# Shaping a nanobody against a bacterial four-helix bundle

The surface covered by this nanobody lay mainly along one helix of a bacterial four-helix bundle protein, where glutamates and a histidine sat among aliphatic side chains. It extended to an aspartate on another helix and to a nearby loop.

Target sequence: MAAASSQEIRPPQSEIQNSKLSPEAMKARTKQFALRIIRVVQALPERNRTADVIGRQLLRAGTSVGANYRAACRAKSRADFISKMGTVEEEADEVLYWMELLIESNLVKKEKLESLMAEGHEIVAIIVSSINTARHGPRKN

Starting nanobody: QLQLVESGGGLVQAGGSMRLSCAASRNTGYYVMGWHRQAPGKQRELVAKIIRKFKTYADSVKGRFTISRDNTKNTVYLQMNSLKVEDTAVYYCAAYNASTGETYWGQGTQVTVSS

The two are predicted to dock like this:
Amino acid sequence: MAAASSQEIRPPQSEIQNSKLSPEAMKARTKQFALRIIRVVQALPERNRTADVIGRQLLRAGTSVGANYRAACRAKSRADFISKMGTVEEEADEVLYWMELLIESNLVKKEKLESLMAEGHEIVAIIVSSINTARHGPRKN
Amino acid sequence: QLQLVESGGGLVQAGGSMRLSCAASRNTGYYVMGWHRQAPGKQRELVAKIIRKFKTYADSVKGRFTISRDNTKNTVYLQMNSLKVEDTAVYYCAAYNASTGETYWGQGTQVTVSS
């Protein structure tokens, strides 16, 4: 999908039609993110010690985002939810760091990771927004 | 309700520079912020977006335009250099909350590039 292409059509401000991202949608989204991370790791250069080490770290962190999100969905309290979502945030941010290292060490071209990095940043933004909302309590808005 | 107000548009000669600003009514640190443009008779297209600190650009503006964000001022900028006649359009600021799926748009600012 060419998300940044001129083919994207968005309604005017007066036609807000988006719905809140459900926990089930987020579980699916983080699972797809993990699958994309797996494909990146599988494509790393073979017989390269640096790629192997970074790849293992990326794989662990990338697959942990969704796993920890599912745990946060089973939180026993608001405080527990915030704590578990903090773990999700840490894992998602770590994924971004490993991908930055892959690019800056010239193991993977930036163009190949641009879309996945954008998705990782969106996931972090969703998690941070969810934490902020939980800290203010369920809102009448 | 998040409100976005664009400013900085106007008339500029080809090859010139212009900076657009988008002031938000509240903190947008969690939002995907972007600039879109719509030329007469054309569909609105994404120009640039910023997700936290990660920036992406349409191919047509790479190397000429720079998006930036100042969260202390709740403001997003679009620096446009080496402007071309085909950059003429109404430029819209957009804020997308990925957690809620809501998209907010400003009213737009006209940029006209004359040869």
């Amino acid at each position: 999908m060419a998300a940044a292409s001129s083919q994207e059509i968005r309604p005017p401000q007066s036609e807000i039609q988006n719905s809140k991202l459900s926990p089930e949608a987020m579980k699916a989204r983080t699972k797809q993110f993990a699958l994309r991370i797996i494909r990146v790791v599988q494509a790393l250069p073979e017989r390269n010690r640096t790629a192997d080490v970074i790849g293992r770290q990326l794989l662990r962190a990338g697959t942990s985002v969704g796993a920890n999100y599912r745990a946060a969905c089973r939180a026993k309290s608001r405080a527990d939810f915030i704590s578990k979502m903090g773990t999700v945030e840490e894992e998602a941010d770590e994924v971004l760091y490993w991908m930055e290292l892959l690019i800056e060490s010239n193991l993977v071209k930036k163009e190949k990771l641009e879309s996945l990095m954008a998705e990782g940043h969106e996931i972090v933004a969703i998690i941070v927004s969810s934490i902020n909302t939980a800290r203010h309590g369920p809102r009448k808005n | 309700q998040l409100q976005l107000v664009e400013s900085g548009g106007g008339l500029v000669q080809a090859g010139g520079s212009m900076r657009l600003s988008c002031a938000a009514s509240r903190n947008t640190g969690y939002y995907v912020m972007g600039w879109h443009r719509q030329a007469p008779g054309k569909q609105r297209e994404l120009v640039a977006k910023i997700i936290r600190k990660f920036k992406t650009y349409a191919d047509s503006v790479k190397g000429r335009f720079t998006i930036s964000r100042d969260n202390t001022k709740n403001t997003v900028y679009l620096q446009m250099n080496s402007l071309k006649v085909e950059d003429t359009a109404v430029y819209y600021c957009a804020a997308y909350n990925a957690s809620t799926g809501e998209t907010y748009w400003g009213q737009g600012t006209q940029v006209t590039v004359s040869s």

Residues are numbered sequentially along each chain, not by an antibody scheme. Of the nanobody's binding loops, CDR1 met target Glu122, Val128, Ser129 and Asn132. CDR2 lay around target His121 and reached Asp93, while CDR3 spanned target Ile126, Lys20 and Leu21.

All structures and effects on binding were computed rather than measured. Each mutant was made from, and compared with, the best design up to that point, called the working design.

## 1. R52S

R52S yielded a binder predicted to grip the target far less firmly than the working design. In CDR2, Arg52 had formed a salt bridge with target Asp93, hydrogen-bonded to His121 and packed against His121 and Val124. Serine has neither the charge nor the reach, which probably explains why the mutant could not be placed reliably. Arg52 stayed.

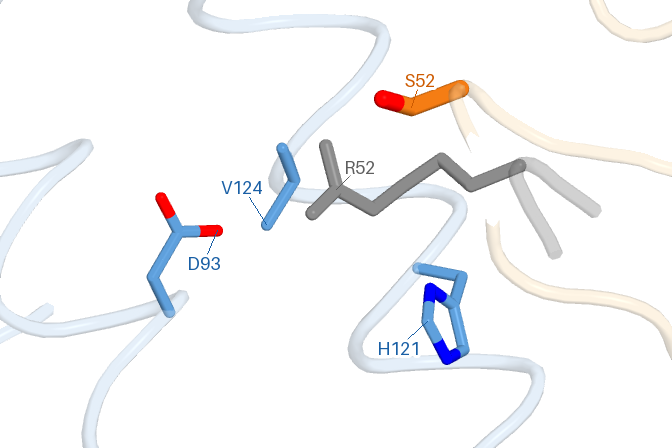
R52S beside target Asp93, His121 and Val124, with the old side chain gray, the new one orange and target residues blue. Here and below, any dashes link polar atoms that lie close in one sampled model; the discussion ignores those that don't recur across predictions.

## 2. T100D

Set against the working design, T100D was computed to be about equivalent. Thr100 in CDR3 had shared a backbone hydrogen bond with target Lys20, which aspartate only grazed. The pose shifted, and binder Ser99 lost its packing on target Ile126. Perhaps in compensation, binder Ala98 gained packing and a backbone hydrogen bond with target Leu21, and binder Tyr96 met target Gln17. The substitution was not kept.

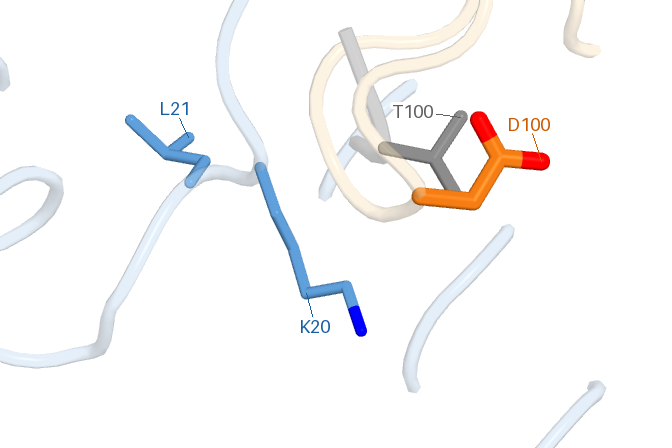
T100D with target Lys20 and Leu21.

## 3. A98P

The modelled interface of A98P was far better than that of the working design. Ala98 in CDR3 had rested on target Ile126, and proline reached Glu122 as well. The pose shifted, and binder Tyr30 stopped packing against target Asn132. Proline's ring offers more nonpolar surface and restricts the backbone, either of which may have helped. A98P was carried forward.

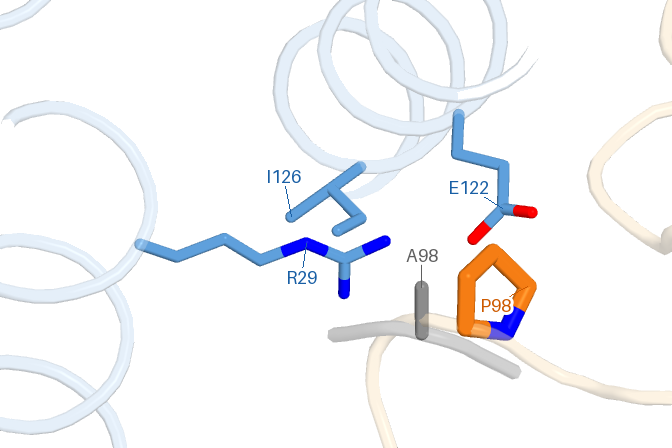
A98P with target Arg29, Glu122 and Ile126.

## 4. I51A

Were I51A adopted, the target was expected to be held far more weakly. Ile51 in CDR2 had lain against target His121 and Glu122, whereas the mutant had no dependable pose. A lone methyl group probably left that space underfilled, and Ile51 was retained.

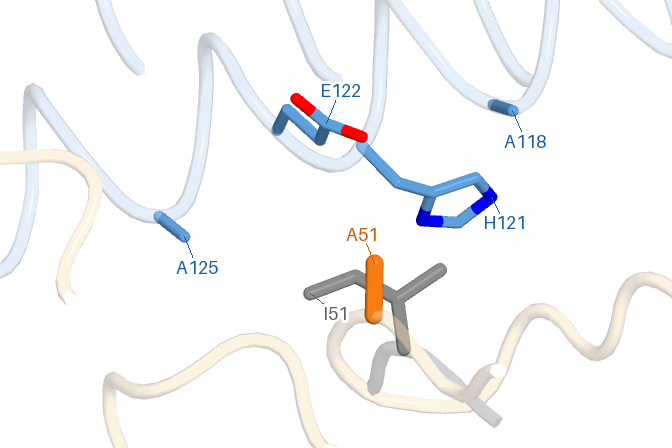
I51A with target Ala118, His121, Glu122 and Ala125.

## 5. F54T

F54T gave a binder with a far weaker predicted grip than the working design. Phe54 in CDR2 had covered target Glu114, Met117, Ala118 and His121. A broad ring can span successive helical turns, as small, polar threonine presumably could not. No convincing complex emerged, and the mutant was dropped.

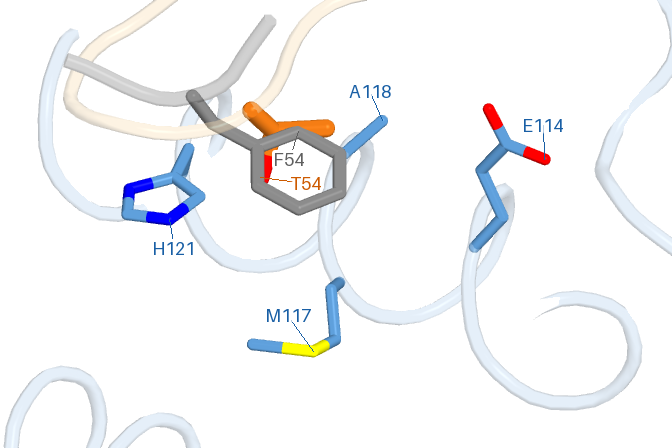
F54T with target Glu114, Met117, Ala118 and His121.

## 6. T56H

Compared with the working design, T56H came out far worse in the predictions. Thr56 in CDR2 had packed against target Glu114, but with histidine the binder's placement became uncertain. The larger ring may not have fitted there, so threonine stayed.

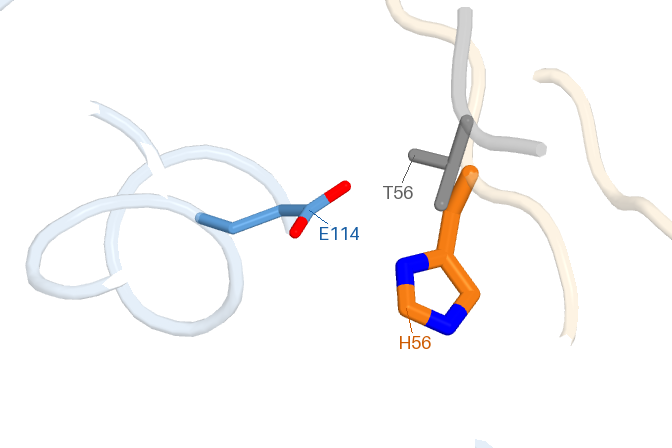
T56H with target Glu114.

## 7. Y30M/A95W

For Y30M/A95W, the computed interface was far poorer than the working design's. Tyr30 in CDR1 had packed against target Val128 and Ser129 and hydrogen-bonded to Asn132. Methionine, lacking the ring and hydroxyl, kept no stable contact, and position 95 in CDR3 had none before or after.

As the pose moved, binder Val32 lost target Glu122 and binder Arg52 lost target His121. Either substitution could have been responsible, and neither was kept.

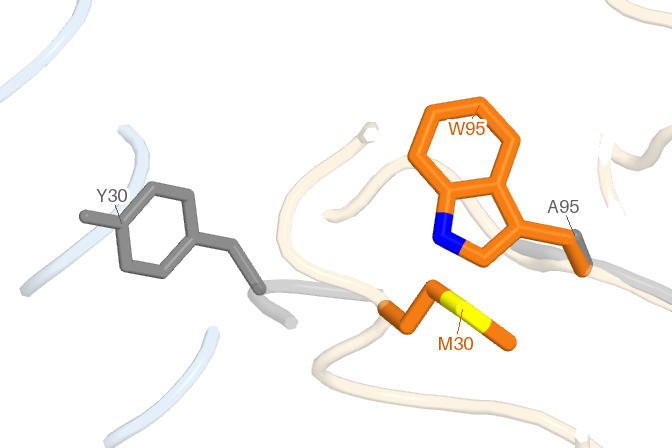
Y30M/A95W, with the old binder laid onto the new pose and no target residue near enough to draw.

## 8. S99Y

With S99Y in place, the target was predicted to be held more weakly than by the working design. Ser99 in CDR3 had only brushed target Ile126, while tyrosine packed against it in a shifted pose. Accommodating the ring may have cost more than the contact returned. Ser99 remained.

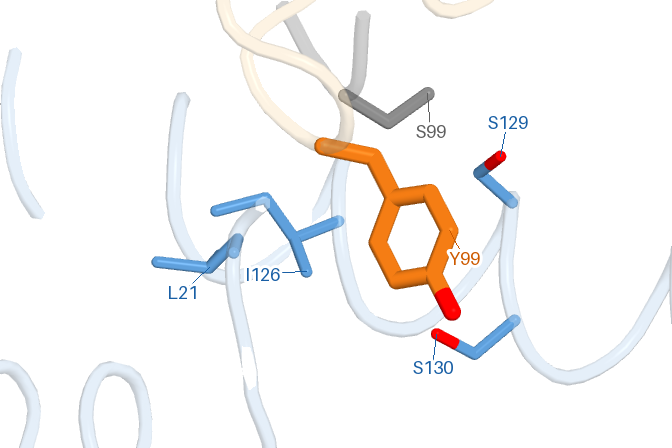
S99Y with target Leu21, Ile126, Ser129 and Ser130.

## 9. Y96N

Y96N produced a binder expected to grip less firmly than the working design. Tyr96 in CDR3 had lightly touched target Glu122; asparagine made no lasting contact, and the pose moved. So faint a contact hardly explains the result, though the ring may have supported the loop. The mutant was set aside.

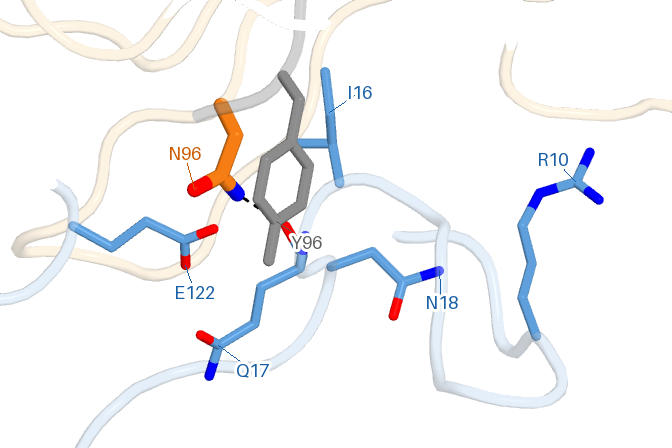
Y96N with target Arg10, Ile16, Gln17, Asn18 and Glu122.

## 10. Y96M/T103V

Against the working design, Y96M/T103V was computed to be worse. In CDR3, Met96 grazed target Glu122, as tyrosine had, along with Ile16 and Gln17. Val103 packed against target Ile16 and Asn18, where threonine had made no steady contact.

In the shifted pose, binder Lys49 and Ala94 met target Ile16, and binder Ile51 met target Ala118. However, binder Tyr30 lost target Val128 and its hydrogen bond to Asn132, and binder Val32 lost target Glu122. These CDR1 losses may have outweighed the gains. The pair was not adopted.

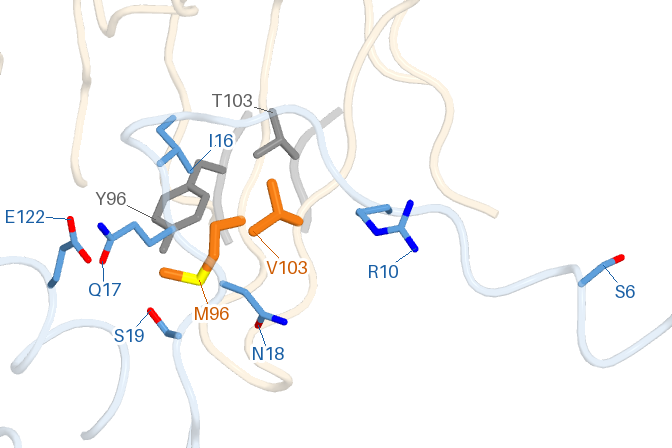
Y96M/T103V with target residues including Ile16, Gln17, Asn18 and Glu122.

## 11. V32W/R52G

The predicted interface of V32W/R52G fell far below that of the working design. Val32 in CDR1 had rested on target Glu122, and binder Arg52 had engaged target Asp93, His121 and Val124. The mutant had no reliable pose and was discarded. Given R52S, losing arginine was probably enough, so the effect of tryptophan remained unknown.

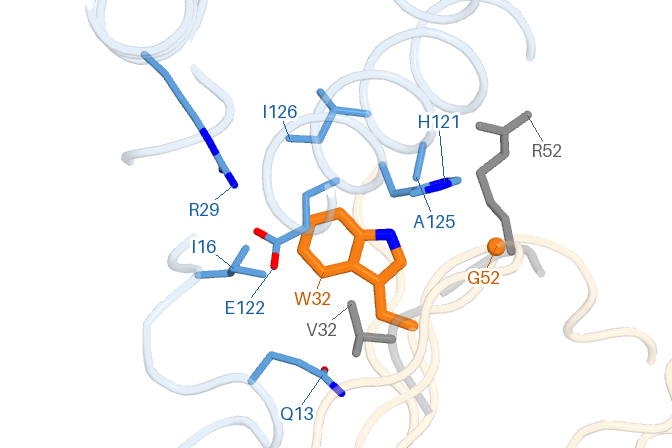
V32W/R52G with target residues including His121, Glu122, Ala125 and Ile126.

## 12. F54V/P98R

Had F54V/P98R been adopted, the modelled hold on the target would have been far weaker. The pair removed the binder's aromatic cover over target Glu114, Met117, Ala118 and His121, together with the proline against Glu122 and Ile126. No trustworthy pose remained. Earlier mutants suggested that both losses could matter, but their shares could not be separated.

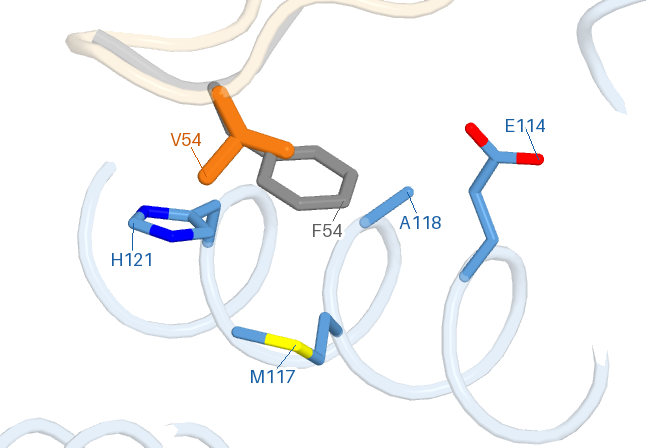
F54V, with the variant laid onto the earlier design's pose, beside target Glu114, Met117, Ala118 and His121.

## 13. I51H

I51H yielded a far looser predicted grip than the working design's. Binder Ile51 had packed against target His121 and Glu122, and the histidine mutant could not be positioned with confidence. Taken with I51A, this suggested that the site needed aliphatic bulk, which a flat, polar ring did not supply. Ile51 stayed.

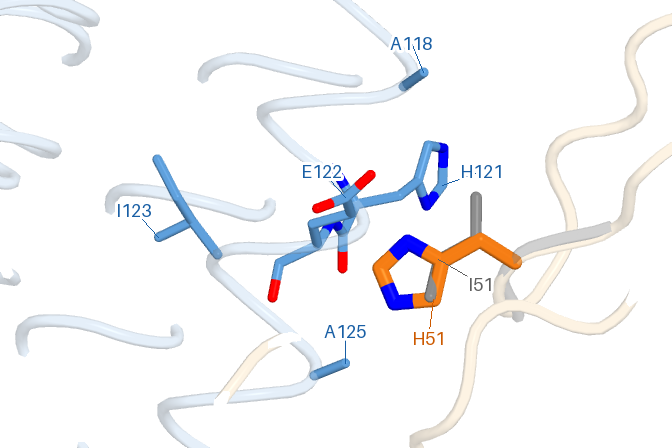
I51H, with the variant laid onto the earlier design's pose, beside target Ala118, His121, Glu122, Ile123 and Ala125.

## 14. M33V/K53D

Relative to the working design, M33V/K53D was predicted to be better. Neither position 33 in CDR1 nor position 53 in CDR2 touched the target steadily, before or after, so contacts did not explain the gain. Altered internal packing or the charge reversal beside binder Arg52 might have contributed. Both substitutions were carried forward.

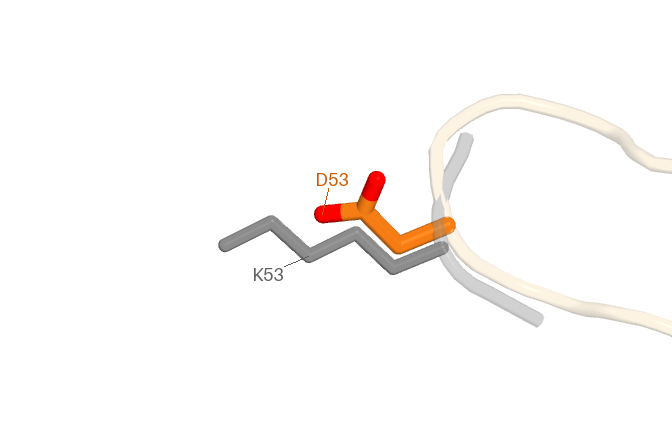
K53D, with no target residue close enough to draw.

## 15. R52Q/G101Q

The interface computed for R52Q/G101Q was far worse than the working design's. Binder Arg52 had paired with target Asp93 and contacted His121 and Val124, while Gly101 in CDR3 had skimmed target Gln17 and Ser19. The mutant found no credible pose and was rejected. Glutamine can hydrogen-bond but cannot form a salt bridge, consistent with a need for arginine, although G101Q may also have hurt.

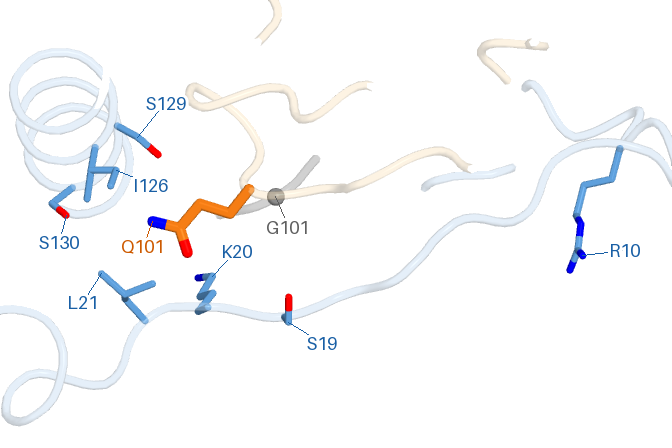
G101Q with target residues including Ser19, Lys20, Leu21 and Ile126.

## 16. G29Y

With G29Y, the target was expected to be held far more tightly than by the working design. Neither glycine nor tyrosine at this CDR1 position made stable contact with the target. Elsewhere, binder Pro98 regained packing on target Glu122, while binder Ile51 lost Glu122 and binder Thr56 lost target Glu114. These changes did not readily explain so large a gain, though replacing flexible glycine may have steadied the loop. G29Y was kept.

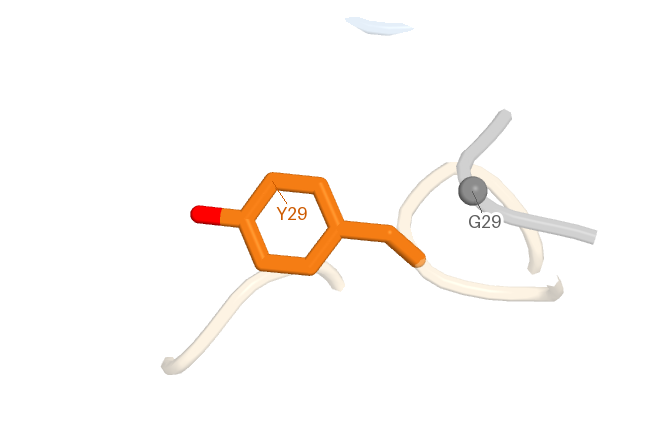
G29Y, with no target residue within drawing range.

## What the target wants from a binder

The best design overall was G29Y/M33V/K53D/A98P, predicted to bind far better than the start and modelled with a confident interface.

Final nanobody: QLQLVESGGGLVQAGGSMRLSCAASRNTYYYVVGWHRQAPGKQRELVAKIIRDFKTYADSVKGRFTISRDNTKNTVYLQMNSLKVEDTAVYYCAAYNPSTGETYWGQGTQVTVSS

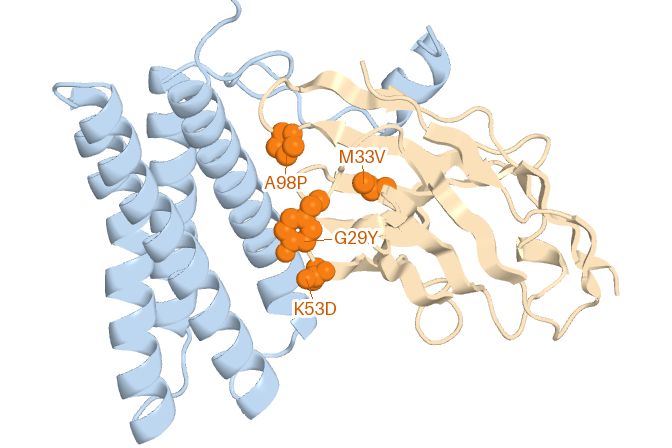
The whole final complex, with the target pale blue, the binder pale orange and side chains that differ from the start as orange spheres.

The predictions favored a CDR2 gathered around target His121. This meant aliphatic bulk at binder position 51, a long, positive arginine at 52 reaching target Asp93, and an aromatic ring at 54 lying across the helix. Threonine was preferred to histidine at 56.

Further along, they favored proline at binder position 98, against target Glu122 and Ile126, and small serine over tyrosine at 99, where it finally hydrogen-bonded to target Ser129. The interface was completed by binder Tyr30 on target Ala125 and Val128, binder Val32 on target Glu122, and framework His36 on target Ile9. Binder Tyr29, Tyr96 and the Val33/Asp53 pair were also favored, despite little or no direct contact.

The predictions argued against shrinking the side chains at 51, 52 or 54, making 51 or 54 polar, removing the charge at 52, or accepting new contacts at the expense of those made by CDR1.